Nanobody replacements against a Hyphomicrobiales DUF4326 domain-containing protein

The surface covered by the nanobody on this DUF4326 domain-containing protein from Hyphomicrobiales was mostly helical, with a loop along its edge, and it mixed acidic side chains with nonpolar ones. None of these binders was made or assayed, so all structures and binding effects are predictions.

Target sequence: MTKPVRIQLLRKRGFRLEEASLAANGLLAMNVARPGRWGNPWKVKVRGRFHDTNAAAWAGAHDQEINYPFHRTQADAARRAAECYESALCEGRLTRVKIEEVTELRGSNLACWCSLDMPCHADVLLRLANPETIEDVHG

Starting nanobody: QVQLQESGGGLVQAGGSLRLSCKASGIIFEEFIFTWYRQAPGKERELVALIVNVGYKLTVDSVKGRFTISRDNVQNTVYLEMNNLKPEDTAVYYCNAGRIFLRTSYWGQGTQVTVSS

Backbone model:
């Protein structure tokens, strides 16, 4: 059974999501990036040499950005954003999506702008939508 | 120190019932996704059921309608109620508590379920 994966959206000439997704593993993709309803309301912002994680507000509420403790790396800020998304989804605090709707993503690759080597809310969605593929829980 | 302690396994006749328990300590129970897995001799470990804090739960097709996962946030315990048991349900059943971004998950030692014909 083919395991769904993340697909990085690219802003380059000629990029087509369907082609990239099919080339990766033969699956079609769903876009889970902002501004769609699956988008992560927590964003990473760059402030000079530091990285922040800011909430846009509770799950589709807009523009309640809060300065967050500065992170030394972009990866740490991205991890915090993904952790906030995981908590909000699992605790029912997102307003645009409910966790029961995660089954709509089952069997699809998930696309977002995040670099594939960075933590991303798409990792949360992949795991919850495709629990049978959790073979890498060897701790 | 995190501990997951499974209990409730045993020997049962086909058509019978068992309830497995997984008691968790040393974690903030509400923050974890809990999954039951099973592994029969000579087979790969397979997911059986999953439950999230807000009651999102899923069972695989092979046990749908026979197994029910639930949780008790007061007792920090996850249950797997198994009804109409069949010989092919014979396996060691494992409880797992996971968090995606810690890359660390916690496993119990397993409890044996044996269903005789």
């Amino acid at each position: 059974m083919t395991k769904p994966v993340r697909i990085q959206l690219l802003r380059k000439r000629g990029f087509r999501l369907e082609e990239a997704s099919l080339a990766a593993n033969g699956l079609l993709a769903m876009n889970v990036a902002r501004p769609g309803r699956w988008g992560n309301p927590w964003k990473v912002k760059v402030r000079g040499r530091f990285h922040d994680t800011n909430a846009a507000a509770w799950a589709g509420a807009h523009d309640q950005e809060i300065n967050y403790p500065f992170h030394r790396t972009q990866a740490d800020a991205a991890r915090r954003a993904a952790e906030c998304y995981e908590s909000a989804l699992c605790e029912g605090r997102l307003t645009r999506v409910k966790i029961e709707e995660v089954t709509e993503l089952r069997g699809s690759n998930l696309a977002c702008w995040c670099s594939l080597d960075m933590p991303c809310h798409a990792d949360v969605l992949l795991r919850l939508a495709n629990p049978e593929t959790i073979e890498d829980v060897h701790g | 120190q995190v501990q997951l302690q499974e209990s409730g396994g045993g020997l049962v006749q086909a058509g019978g019932s068992l309830r497995l328990s997984c008691k968790a300590s040393g974690i903030i129970f509400e923050e974890f996704i809990f999954t039951w897995y099973r592994q029969a001799p000579g087979k790969e470990r397979e997911l059986v059921a999953l439950i999230v804090n807000v009651g999102y739960k899923l069972t695989v097709d092979s046990v749908k309608g026979r197994f029910t996962i639930s949780r008790d946030n007061v007792q920090n315990t996850v249950y797997l109620e198994m009804n109409n048991l069949k010989p092919e349900d014979t396996a060691v059943y494992y409880c797992n508590a996971g968090r995606i971004f810690l890359r660390t998950s916690y496993w119990g030692q397993g409890t044996q379920v044996t269903v005789s014909s």

Residues are numbered sequentially along each chain, without an antibody scheme. Initially CDR1 and CDR2 met around target C90, CDR3 lay across target E86 and V124, and the framework reached target P131 and E132. Each mutant was built from, and compared with, the best design so far.

The first replacement, E31→R, changed a CDR1 residue that had no stable target contact. Predicted affinity increased, and the replacement was kept. The arginine only grazed target E91, so the benefit may have come from reversing a negative charge beside an acidic surface.

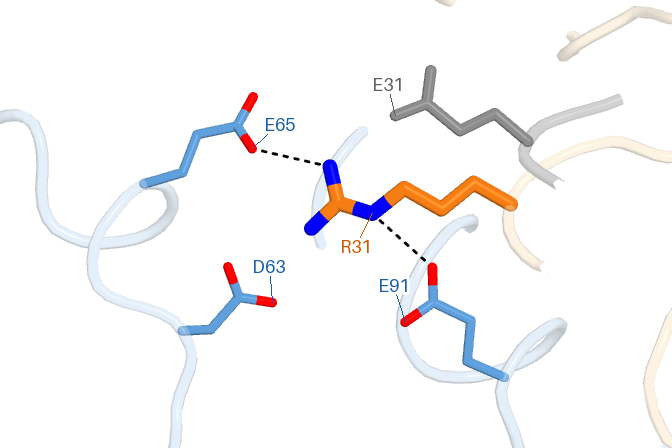
E31→R near target D63, E65 and E91, with the old side chain gray, the new one orange and target residues blue. Each close-up shows one of several predicted models, with close polar atoms joined by dashes; the discussion ignores those that don't recur across predictions.

In CDR2, V54→K replaced a valine resting on target C90, E91 and I99. Predicted affinity was essentially unchanged, and valine stayed. The lysine found no lasting partner, while binder I33 gained contact with target L128 and binder L50 with target P131, perhaps offsetting the loss.

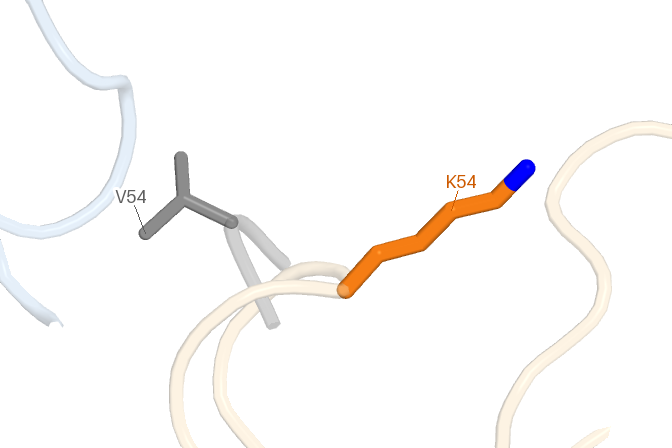
V54→K, with the old binder laid onto the new pose and no target residue close enough to draw.

I33→N/R99→S/S105→G altered CDR1 and CDR3. Binder I33 had touched target C90, R99 had lain against target E86 and hydrogen-bonded to S87, and S105 had no regular contact. The mutant was far inferior by the score and was dropped. It could not be placed reliably on the target. Losing the nonpolar contact or the hydrogen bond could have been responsible.

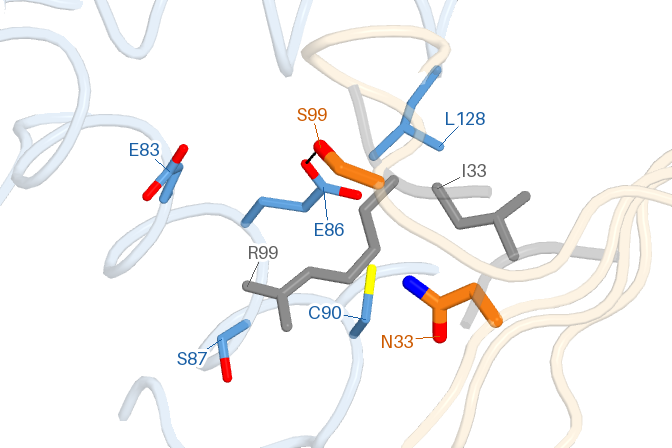
R99→S and I33→N with target E83, E86, S87, C90 and L128.

V52→P changed a CDR2 valine seated against target C90 and I99. Predicted affinity decreased sharply, so valine was retained. No dependable binding mode emerged. Proline restricts the backbone and lacks an amide hydrogen, so it may have distorted the start of the loop.

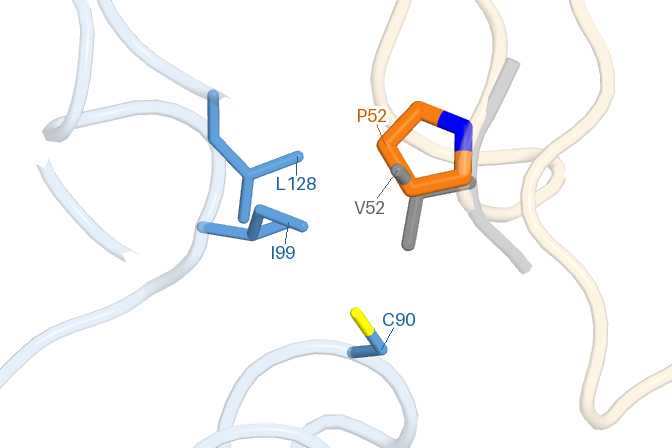
V52→P with target C90, I99 and L128.

In CDR3, F101→I replaced a phenylalanine that covered target A82, E83, P119, D123 and V124, with its backbone hydrogen-bonded to E86. Predicted affinity increased greatly, making this the best design so far. Isoleucine kept the backbone bond and the contacts with A82, E83 and V124, gave up P119 and D123, and reached target R79. Binder I33 and L102 gained contact with target L128 and E83, respectively, while binder L47 left P131. Binder R103 also no longer sat close to the like-charged R79. The smaller, branched side chain probably let the loop settle better, with less repulsion.

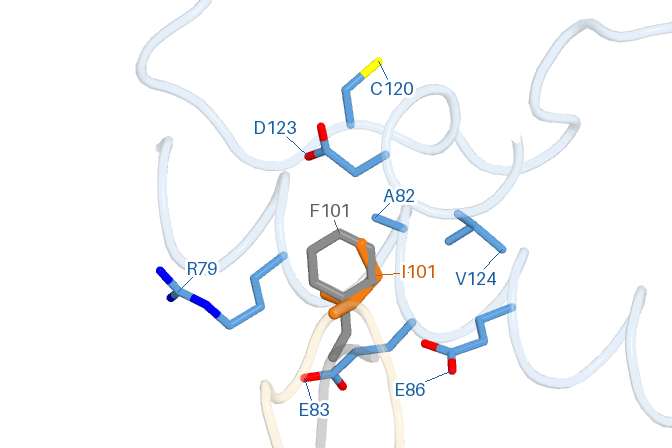
F101→I with target R79, A82, E83, E86, C120, D123 and V124.

R99→Y exchanged the CDR3 arginine that hydrogen-bonded to target S87. The result was far inferior by the score and was discarded. Tyrosine merely brushed target E86, and the contacts of binder I33 with L128 and binder I101 with R79 disappeared. A flexible, positive side chain seemed to suit this acidic stretch better than a neutral ring.

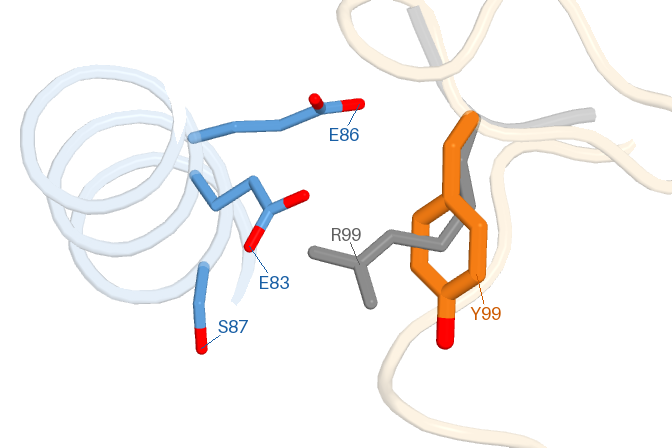
R99→Y with target E83, E86 and S87.

I33→R/Y56→F/I100→P involved every CDR. Binder I33 had contacted target C90 and L128, while Y56 touched target I99 and T103 and hydrogen-bonded to the L128 backbone. Binder I100 had nestled among target E86, V124, R127 and L128, bonding to E86 through its backbone. A large decrease in predicted affinity ruled the mutant out, and its position on the target was uncertain. Proline cannot donate a backbone hydrogen bond, which offered one explanation, though the other replacements may also have mattered.

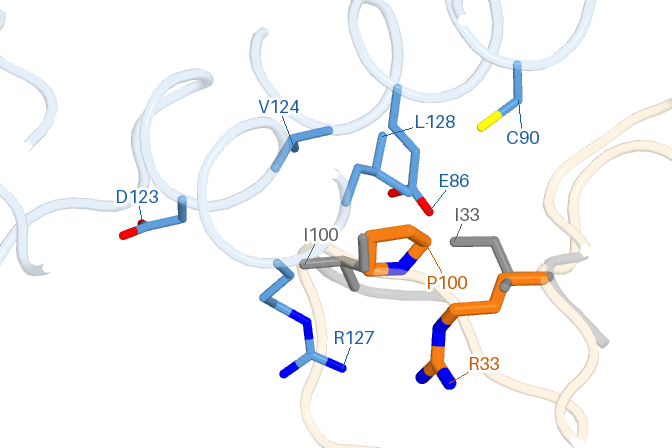
I100→P and I33→R with target E86, C90, D123, V124, R127 and L128.

Of the residues changed in G55→N/L58→T/S105→T, only L58 in CDR2 had a persistent contact, with target P131. This mutant was superior by the score, and all three replacements were carried forward. N55 in CDR2 lightly touched target I99 and E100, T58 skimmed target R106 and P131, and T105 in CDR3 remained free. Binder N53 gained a hydrogen bond to the target C90 backbone, Y56 reached target V102, and L47 returned to P131. Meanwhile binder I33 lost target L128, and V54 lost target E91 and I99. A shift in how CDR2 sat may have helped, but no single replacement could be credited.

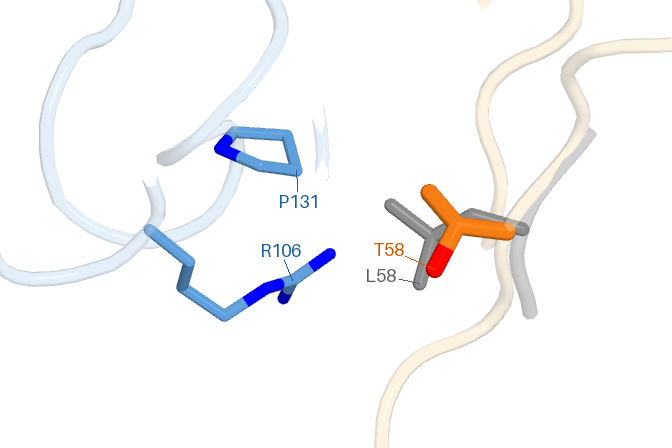
L58→T with target R106 and P131.

Next came R31→M/L50→R/L102→I. Binder R31 had grazed target E91, L50 in CDR2 had lain loosely beside target R127, L128 and P131, and L102 in CDR3 had rested on target E83. Predicted affinity decreased steeply, and none was kept. M31 and I102 reproduced the old contacts. R50 hydrogen-bonded to the R127 backbone but brought its positive charge near that arginine, a plausible penalty. Binder Y37 and T58 gained contact with target I134 and P131, while V60 lost target E132.

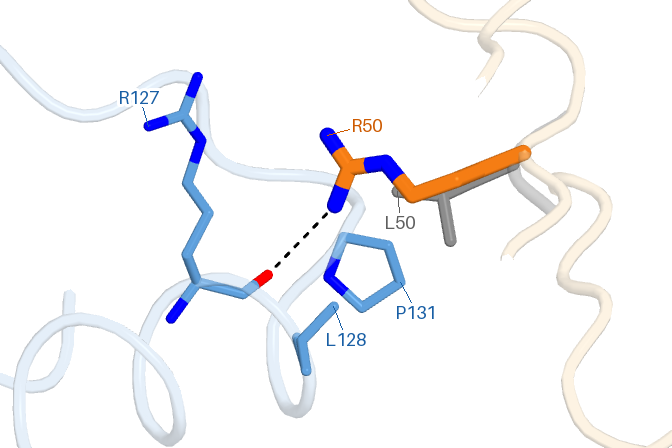
L50→R with target R127, L128 and P131.

E30→S removed a CDR1 glutamate with no consistent target partner. The mutant was inferior by the score and was set aside. Yet serine hydrogen-bonded to target E91, binder R31 and T58 sat more firmly on E91 and P131, and R99 formed a salt bridge with target E86. Only the contact of binder V60 with E132 was lost, so the contacts did not readily explain the result.

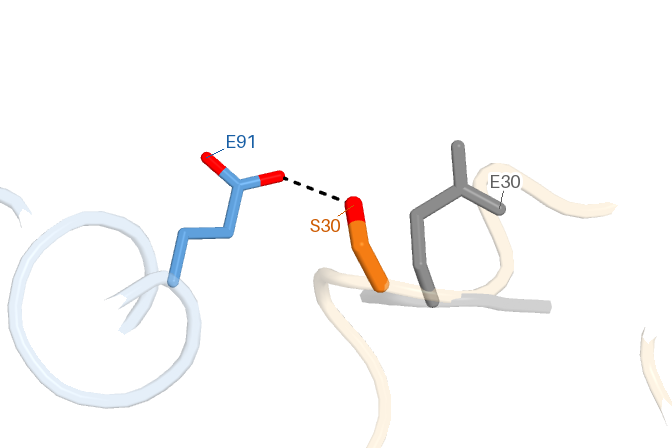
E30→S with target E91.

K57→P/G98→F/T104→L changed CDR2 and CDR3 residues that all lacked stable target contacts. Predicted affinity decreased, and the earlier residues stayed. F98 reached target I134 and H138, binder T105 and W107 also engaged H138, and the R99 salt bridge formed. However, binder Y56 lost target V102 and L128, and V60 lost E132. Strain from adding proline or replacing glycine might have outweighed the new contacts.

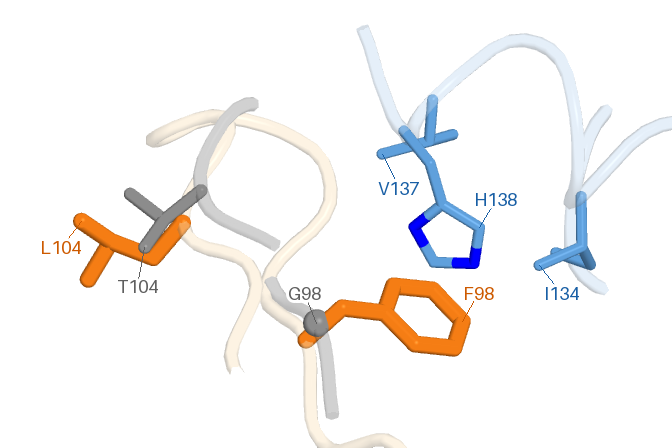
G98→F and T104→L with target I134, V137 and H138.

Y56→G removed the CDR2 ring that lay across target I99, V102, T103 and L128 and hydrogen-bonded to the L128 backbone. Predicted affinity held about level, and tyrosine remained. Glycine kept only a faint contact with target I99. Binder V52 gained target L128, T58 gained P131 and R99 bridged to E86, while L47 and V60 lost their contacts. Either the gains compensated, or the tyrosine contributed less than its contacts suggested.

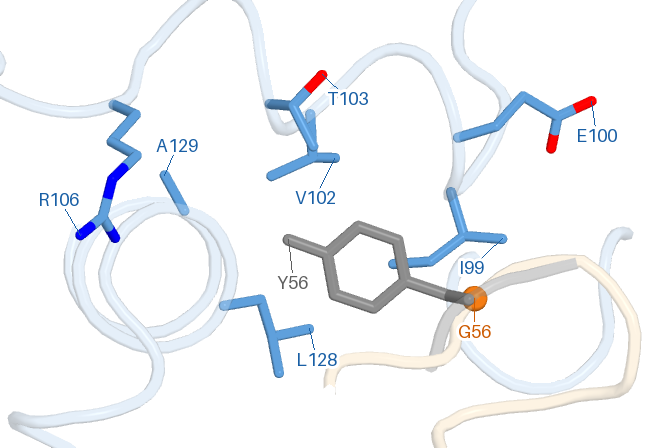
Y56→G with target I99, E100, V102, T103, R106, L128 and A129.

I33→P/L50→Y/I100→K replaced, respectively, a contact with target C90, a loose neighbor of target R127, L128 and P131, and the CDR3 residue lodged among target E86, V124, R127 and L128. Far inferior by the score, the mutant was not pursued. It gave no trustworthy bound structure. Lysine may have been poorly suited to a partly nonpolar site beside R127, but its effect could not be separated from the others.

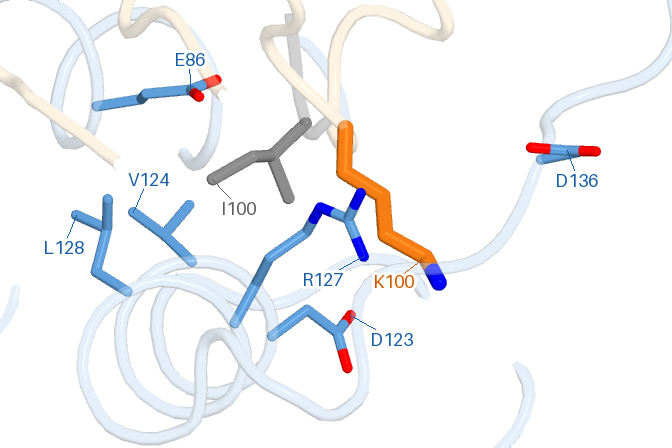
I100→K with target E86, D123, V124, R127, L128 and D136.

L50→W changed only the CDR2 leucine that skirted target R127, L128 and P131. Predicted affinity decreased, leaving leucine in place. Tryptophan lay against P131 and the R99 salt bridge appeared, but framework L47 and V60 lost target P131 and E132. The larger side chain may have crowded the target loop away from the framework.

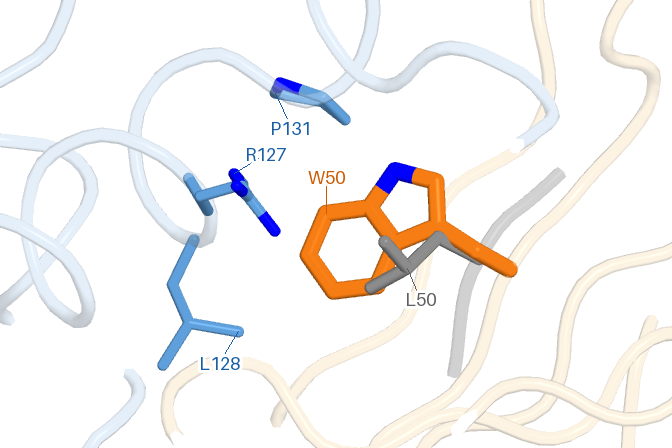
L50→W with target R127, L128 and P131.

L102→V shortened the CDR3 residue resting on target E83. Predicted affinity was about the same, and leucine was retained. Valine made the same contact, suggesting that side-chain length mattered little here.

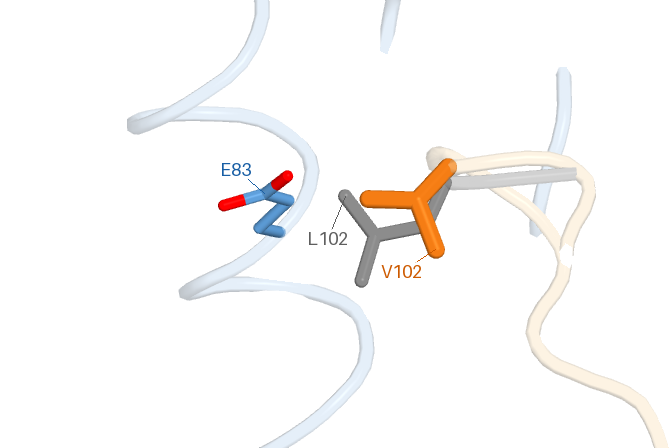
L102→V with target E83.

The best design overall was E31→R/G55→N/L58→T/F101→I/S105→T. It was far superior to the starting nanobody by the score, and its interface was predicted with confidence.

Final nanobody: QVQLQESGGGLVQAGGSLRLSCKASGIIFERFIFTWYRQAPGKERELVALIVNVNYKTTVDSVKGRFTISRDNVQNTVYLEMNNLKPEDTAVYYCNAGRIILRTTYWGQGTQVTVSS

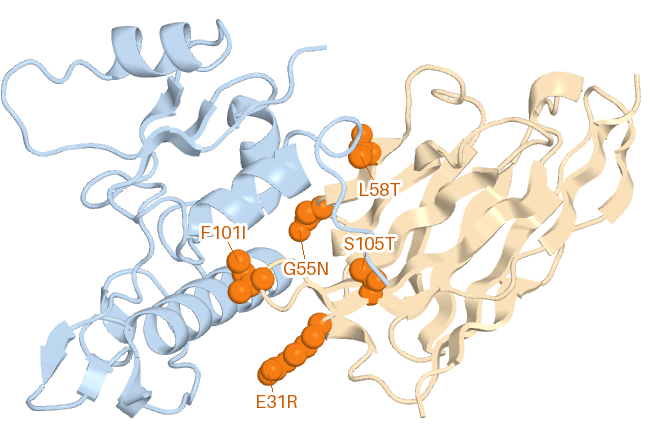
The whole final complex, with the target pale blue, the binder pale orange and side chains that differ from the start as orange spheres.

The predictions favored an interface built on CDR3, with aliphatic I100 and I101 against target V124 and its neighbors and their backbones hydrogen-bonded to target E86. Isoleucine was much preferred to phenylalanine at binder position 101, as was arginine to tyrosine at 99. Around target C90 they favored keeping nonpolar V52 and probably I33, although I33 was never changed alone. Arginine was preferred to glutamate at binder position 31, and N55, T58 and T105 were favored as a set. Binder positions 54, 56 and 102 tolerated the single replacements tried. The predictions argued against proline at 52 and against side chains larger than leucine at 50, and every mutant that added a CDR proline fared worse. Extra contacts, even a salt bridge to target E86, did not by themselves signal higher predicted affinity.